Editing an antibody Fv against a RelE/ParE family toxin

The target is a type II toxin-antitoxin system toxin of the RelE/ParE family from a Betaproteobacteria bacterium, and the sequence used may be a single domain of the protein. The site spans its N-terminal strand, two helices and the loop between them, mixing hydrophobic side chains with arginines and glutamates. All structures here are computed, and every change in binding reflects how a prediction rates the interface, with nothing measured.

Target sequence: MTRRVILRERAQNDLRSAFEWYESQRRGLGEAFLAAVGERLESIAAFPNANPVIWREMRRAIVSRFPYLVFYIPKAERIDVLAVLHHARNPADWPSR

Starting heavy and light variable domains: VH: QVQLVQSGAEVKKPGSSVKVSCKASGGTINLLVISWVRQAPGQGLEWMGWIIPRDGKTNYAQKFQGRVIITADESSNTAYMELNSLKSEDTAVYYCAKDWVYLFLDPDYPNSGALRIWGQGTMVTVSS VL: DIVLTQTPLSLPVSLGDQASISCRSSQSVAIIRGYYLLHWYLQKPGQSPKLLIYKADLRYSGVPDRFSGSGSGTDFTLKISRVEAEDLGVYFCSQATNSGIVTFGAGTKLELK

Predicted starting complex, target first:
């Protein structure tokens, strides 16, 4: 049974910011980034436990071709995507959820 | 990558209904917008409607409003298209196809209309 | 509904020719995040349609660079710089409105002379 994938507000804002930045670098690059994230989210939904746990129940998956990470929690009835961050970002205060 | 596999061909009588299935594999339909498109023999493509399986929101072409019902079952990872009151002119190949759900950027505009992955098609023949 | 008019309906070519297919919309095509929601597909005999160009000018993954899309407003064009045998078939344009209504052009058959 496939669980629903829910993008929390932080993750939505992360994607919007990254999209706008990539589009400012080259037309179409933001679209490619969103496609790569989408592919990762499909993989996460199919295999929610395949990616390593990094803190309690939170897992981290790599976005193909882009230096970004997807942070998510697989729950009983759904999968919460908490953030999508550039992997160079420091997670020191992360996450206060 | 998500793949879409449709149910087999059907032969129907006028006035009856058909329900075509579209099963996703390699991913979840909750991240998809599933469109249904038909093609009568020797004719072009005709969009029928779409569904956002995550919340059940649908949109139908005016021509099919009142006759088409598009649904999704998350537990089976399958979308369905039911067409009622069949006529001979409904004889066609019926396709399901998917695009992305971009709820985080445009929650009221979930479908780019770019149908990236298509099912193999289901022939529905309506004859008396 | 928005009507898409494709011209020509049939385009006979020799291999190696340039080909150009027009898609004209009855209303300006919707723009989201700076992109027209106008797309191009190729359907070969007995096959499902395949996406070639999306959002007017973006090539889909795996599509050769001999395919290009251009246009704005109501007038859009698909070009093939050097037609190959694998490019033969029927080309469709499509558009999506802000409300999510999709329409297709009638198709252009690219065929050998």
């Amino acid at each position: 049974m496939t669980r629903r994938v829910i993008l929390r507000e932080r993750a939505q804002n992360d994607l919007r910011s990254a999209f706008e930045w990539y589009e400012s670098q080259r037309r179409g690059l933001g679209e490619a980034f969103l496609a790569a994230v989408g592919e990762r989210l499909e993989s996460i939904a199919a295999f929610p436990n395949a990616n390593p746990v990094i803190w309690r129940e939170m897992r981290r998956a790599i976005v193909s071709r882009f230096p970004y990470l997807v942070f998510y929690i697989p729950k009983a009835e759904r999968i919460d995507v908490l953030a999508v961050l550039h992997h160079a970002r420091n997670p020191a205060d992360w996450p206060s959820r | 990558q998500v793949q879409l596999v449709q149910s087999g061909a059907e032969v129907k009588k006028p006035g009856s209904s058909v329900k075509v299935s579209c099963k996703a594999s390699g991913g979840t339909i909750n991240l998809l917008v599933i469109s249904w498109v038909r093609q009568a023999p020797g004719q072009g493509l005709e969009w029928m409607g779409w569904i956002i399986p995550r919340d059940g929101k649908t949109n139908y072409a005016q021509k099919f409003q009142g006759r088409v019902i598009i649904t999704a079952d998350e537990s089976s990872n399958t979308a369905y298209m039911e067409l009622n009151s069949l006529k001979s002119e409904d004889t066609a190949v019926y396709y399901c196809a998917k695009d992305w759900v971009y709820l985080f950027l445009d929650p009221d505009y979930p479908n780019s209309g770019a149908l990236r992955i298509w099912g193999q098609g289901t022939m529905v023949t309506v004859s008396s | 509904d928005i009507v898409l008019t494709q011209t020509p309906l049939s385009l006979p070519v020799s291999l190696g020719d340039q080909a150009s297919i027009s898609c004209r919309s009855s209303q300006s095509v919707a723009i989201i995040r700076g992109y027209y929601l106008l797309h191009w597909y190729l359907q070969k005999p007995g096959q499902s349609p395949k996406l070639l160009i999306y959002k007017a000018d973006l090539r889909y993954s795996g599509v050769p660079d001999r395919f290009s899309g251009s246009g704005s407003g109501t007038d859009f064009t698909l070009k093939i710089s050097r037609v190959e045998a694998e490019d033969l078939g029927v080309y469709f344009c499509s558009q999506a409105t802000n409300s999510g209504i999709v329409t297709f052009g009638a198709g252009t058959k690219l065929e050998l002379k």

Numbering is sequential along each chain. In the starting model, heavy CDR-H1 lies against target R4, V5, L41 and E42, while CDR-H3 covers target L7, L15 and L34. The light chain meets the stretch from target F19 to E31. Each candidate is built on and compared with the baseline, the best design so far.

Heavy L105Q, in CDR-H3, is predicted to be neutral. The leucine packs against target R16 and L34, whereas the glutamine makes a backbone hydrogen bond with R16. Nearby, heavy L103 picks up target L15 and V37, and heavy F104 trades target L7 for R16. Light K55 and L58 lose their packing on target E31. The gains may offset the losses, and the baseline stays.

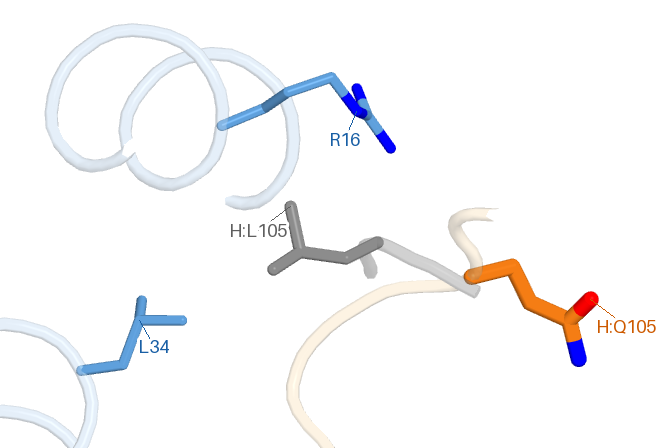
Heavy L105Q beside target R16 and L34, with the old side chain in gray, the new one in orange and target residues in blue. These views use one predicted model apiece and draw its polar contacts as dashes; the text counts only contacts that most of the models share.

With heavy G27V/light Y35T, the modelled interaction gets much weaker. In the baseline, heavy G27 of CDR-H1 only grazes target E42 and A46. Light Y35 of CDR-L1 hydrogen-bonds to target E23 and the G28 backbone, and packs against E23, R27 and E31. Threonine has far less reach, and valine restricts a backbone that glycine leaves flexible. The candidate has no reliable pose, so neither explanation can be checked, and both edits are dropped.

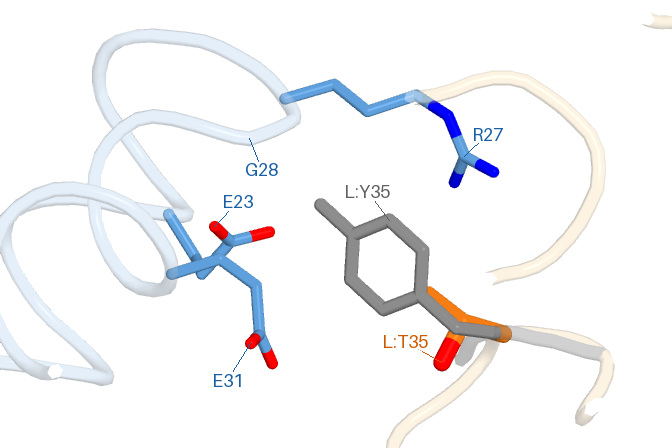
Light Y35T with target E23, R27, G28 and E31, the variant overlaid on the earlier design's pose.

Heavy L103Y/F104N leaves predicted binding about the same. Heavy F104 rests on target L7, Q12, L15 and L34, a largely hydrophobic patch, and the small, polar asparagine keeps no steady contact there. Position 103 has none as either leucine or tyrosine. The contacts do not explain why losing the phenyl ring costs so little. The pair is not kept.

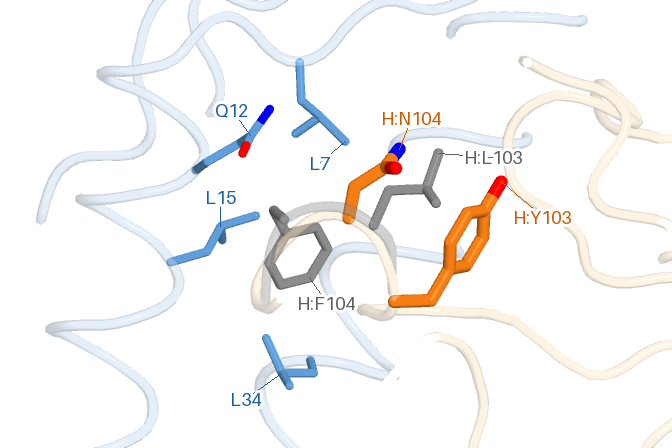
Heavy F104N and L103Y near target L7, Q12, L15 and L34.

Heavy R116L/light Y35R is predicted to be deleterious. Heavy R116, in CDR-H3, only brushes target A35 in the baseline. An arginine at light 35 could in principle pair with target E23 or E31, but it would also bring positive charge close to target R27. The model cannot place this candidate with confidence, and the loss cannot be assigned to either edit. The baseline is unchanged.

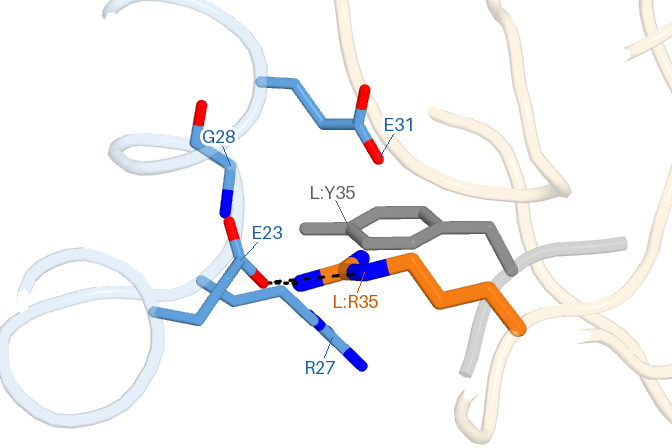
Light Y35R among target E23, R27, G28 and E31.

Light R33F/K55R is predicted to diminish binding sharply. Light R33, in CDR-L1, packs on target F19, and light K55, in CDR-L2, packs against target E31 and forms a salt bridge with it. Both edits look chemically reasonable, since one offers a ring to a ring and the other preserves the charge. Yet no dependable pose emerges. Shape may matter here as well as chemical class, though the responsible edit is unknown, and both are discarded.

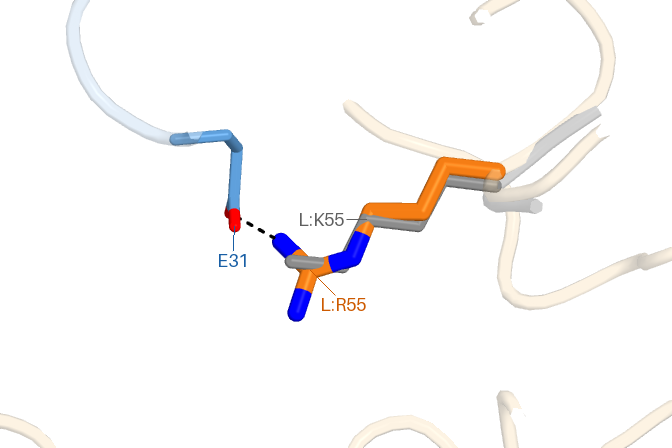
Light K55R next to target E31.

The candidate heavy N30R/light G34N is predicted to bind more weakly. Heavy N30, in CDR-H1, packs against target R4, so the edit would put like charges side by side. Light G34, in CDR-L1, lies at the edge of target R27, where a side chain might crowd the loop. With the new pose uncertain, these remain inferences, and the pair is set aside.

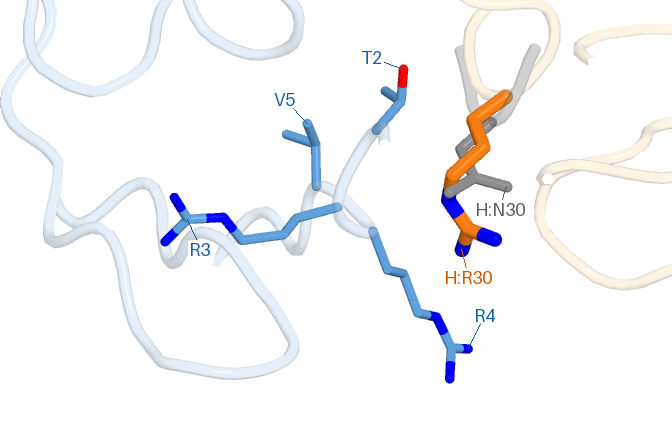
Heavy N30R alongside target T2, R3, R4 and V5.

Light Y35G is predicted to be neutral. Glycine gives up the tyrosine's hydrogen bonds and packing around target E23, R27, G28 and E31, while light L58 shifts from target E31 to G28. The ring therefore seems dispensable, which cautions against blaming the earlier paired losses simply on its removal. The baseline keeps the tyrosine.

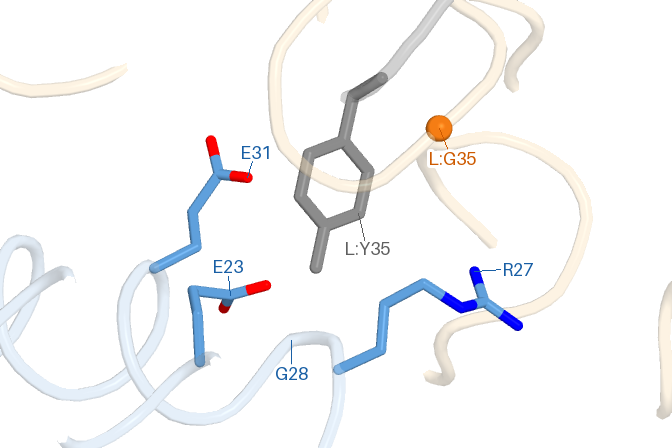
Light Y35G facing target E23, R27, G28 and E31.

For light R33I/Y35S, the modelled interaction gets weaker. The edits replace the residues that meet target F19 and the E23 to E31 stretch, and the resulting pose is too uncertain to read. Because glycine is tolerated at light 35, suspicion falls on the isoleucine or on the combination, although serine need not behave like glycine. Neither edit is retained.

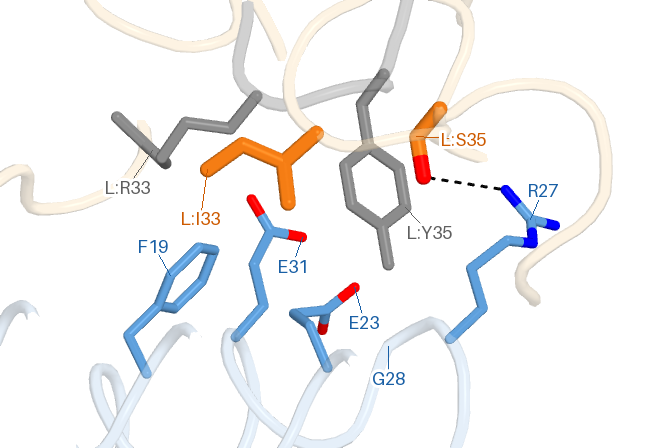
Light Y35S and R33I with target F19, E23, R27, G28 and E31.

Heavy Y102L, in CDR-H3, makes no clear difference to predicted binding. Leucine packs on target L34 just as tyrosine does, suggesting that this spot needs nonpolar surface rather than a ring or hydroxyl. The baseline stands.

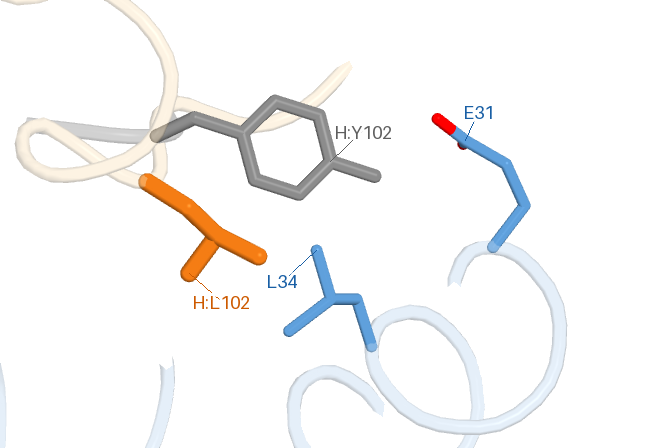
Heavy Y102L near target E31 and L34.

Heavy L103Y/light I31K is predicted to boost binding. Neither position, in CDR-H3 and CDR-L1 respectively, touches the target steadily before or after. Elsewhere, heavy W100 gains packing on target L34, and light R33 leaves target F19. The effect may come through loop shape, but the contacts do not settle this or separate the edits. Both enter the baseline.

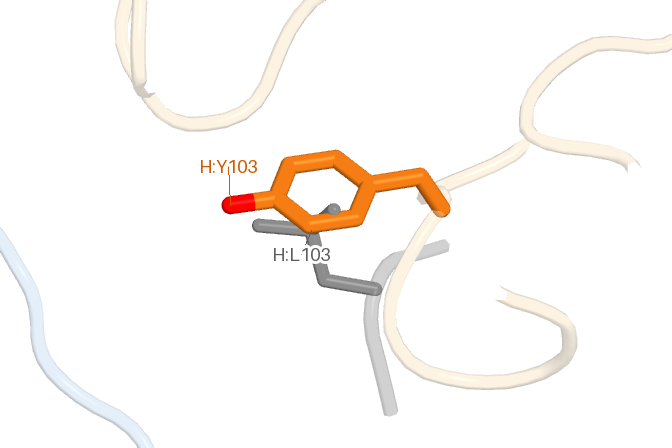
Heavy L103Y, with no target residue close enough to draw.

Heavy I29L, in CDR-H1, is predicted to be beneficial. Neither side chain holds a contact with the target, but the surroundings change. Heavy N30 gains a hydrogen bond to the target V5 backbone, heavy W100 packs on target E42, and heavy F104 on target Q12. Heavy T28 and L31 lose target A45 and L41 respectively, and heavy R54 loses its backbone hydrogen bond with target R4. Moving the side chain's branch point plausibly reseats the loop against the target strand. The edit is carried forward.

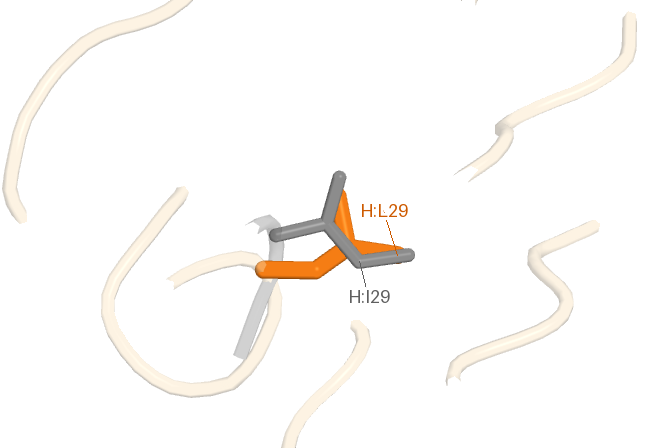
Heavy I29L, with no target residue within drawing range.

With heavy N30F, the Fv is predicted to bind more weakly. The asparagine packs on target R4 and hydrogen-bonds to the V5 backbone, while phenylalanine makes no lasting contact and the pose moves. The salt bridge from heavy E74 to target R4 disappears, heavy Y102 leaves target L34, and heavy W100 slides from target E42 to A35. Together with the earlier candidate carrying heavy N30R, this suggests that a compact polar residue suits the strand edge. The asparagine stays.

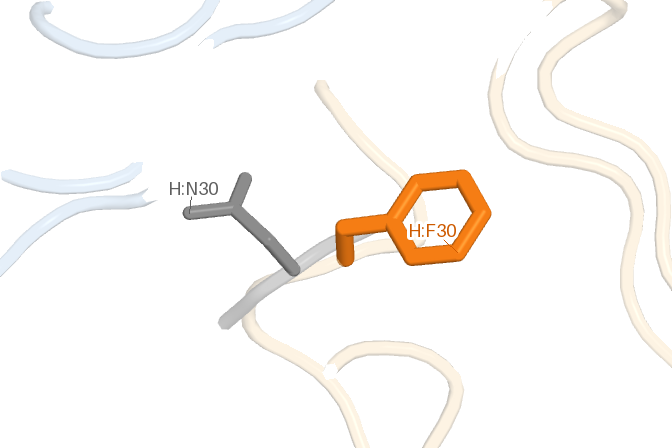
Heavy N30F, with the old binder overlaid on the new pose and no target residue near enough to draw.

The modelled interaction gets stronger with heavy L32W/A114L. In CDR-H1, heavy L32 has no steady contact, whereas tryptophan packs against target E42 and hydrogen-bonds to it. An indole offers both a broad face and an NH donor, a good match for glutamate. Heavy 114, in CDR-H3, stays out of steady contact. Packing also appears between heavy L31 and target L41, heavy E74 and target R4, and light Y35 and target E23. The tryptophan is the more visible explanation, but it is not tested alone. Both edits join the baseline.

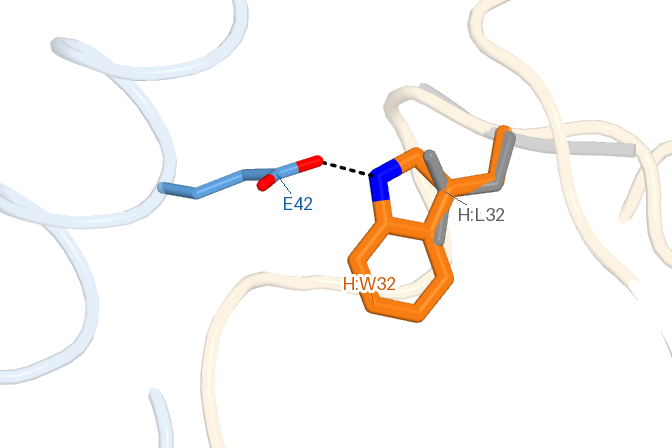
Heavy L32W against target E42.

Heavy W32Y/Y102P is predicted to be neutral. Tyrosine preserves the packing and hydrogen bond at target E42, and proline still packs on target L34. Heavy W100 trades target E42 for L34, and heavy Y103 reaches target L7. Each replacement appears able to do its predecessor's job, but the pair brings no gain and is not adopted.

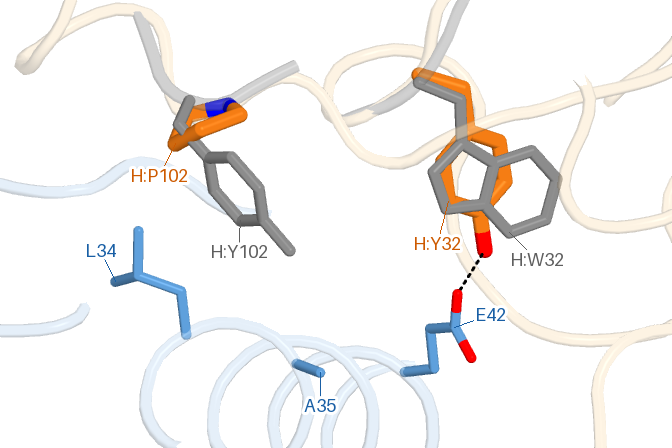
Heavy W32Y and Y102P with target L34, A35 and E42.

Heavy F104S is predicted to diminish binding. The phenylalanine covers target L7, Q12, L15 and L34 and makes a backbone hydrogen bond with target R16. Serine retains none of this, and heavy T28 also loses target V5. Uncovering the hydrophobic patch is a plausible cost, but asparagine was tolerated here alongside heavy L103Y on the starting design. The need for the ring may therefore depend on the rest of the Fv or on the replacement. The baseline keeps F104.

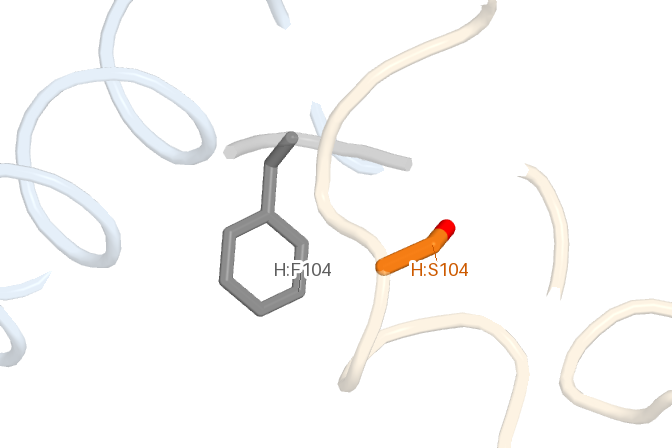
Heavy F104S, with the old binder placed on the new pose and no target residue close enough to show.

The best design overall carries heavy I29L/L32W/L103Y/A114L and light I31K. It is predicted to bind much more tightly than the start, with moderate confidence in the modelled interface.

Final sequence: VH: QVQLVQSGAEVKKPGSSVKVSCKASGGTLNLWVISWVRQAPGQGLEWMGWIIPRDGKTNYAQKFQGRVIITADESSNTAYMELNSLKSEDTAVYYCAKDWVYYFLDPDYPNSGLLRIWGQGTMVTVSS VL: DIVLTQTPLSLPVSLGDQASISCRSSQSVAKIRGYYLLHWYLQKPGQSPKLLIYKADLRYSGVPDRFSGSGSGTDFTLKISRVEAEDLGVYFCSQATNSGIVTFGAGTKLELK

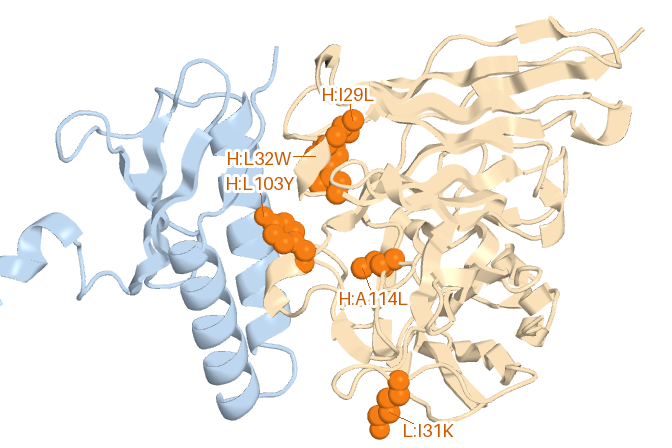
The whole final complex, with the target in pale blue, the binder in pale orange and side chains that differ from the start as orange spheres.

On this target, the predictions favor surrounding target E42 with a positive charge, heavy K98, and aromatic hydrogen-bond donors, heavy W100 and tryptophan or tyrosine at heavy 32. Along target R4 and V5 they favor a small polar residue at heavy 30, an acid at heavy 74 and nonpolar packing from heavy L31. The patch around target L7, L15 and L34 is best covered by phenylalanine at heavy 104 in the final design, while heavy 102 accepts varied nonpolar shapes and heavy 105 tolerates glutamine.

On the light chain, the favored design keeps K55 paired with target E31 and D57 with target R27, while Y35 seems to matter less than its contacts imply. The predictions argue against bulky residues at heavy 30, serine at heavy 104, and the paired changes tried at light 33 to 35 and 55. They also favor exploring loop positions without direct contacts, such as heavy 29, where a modest edit may improve how the neighbors meet the target.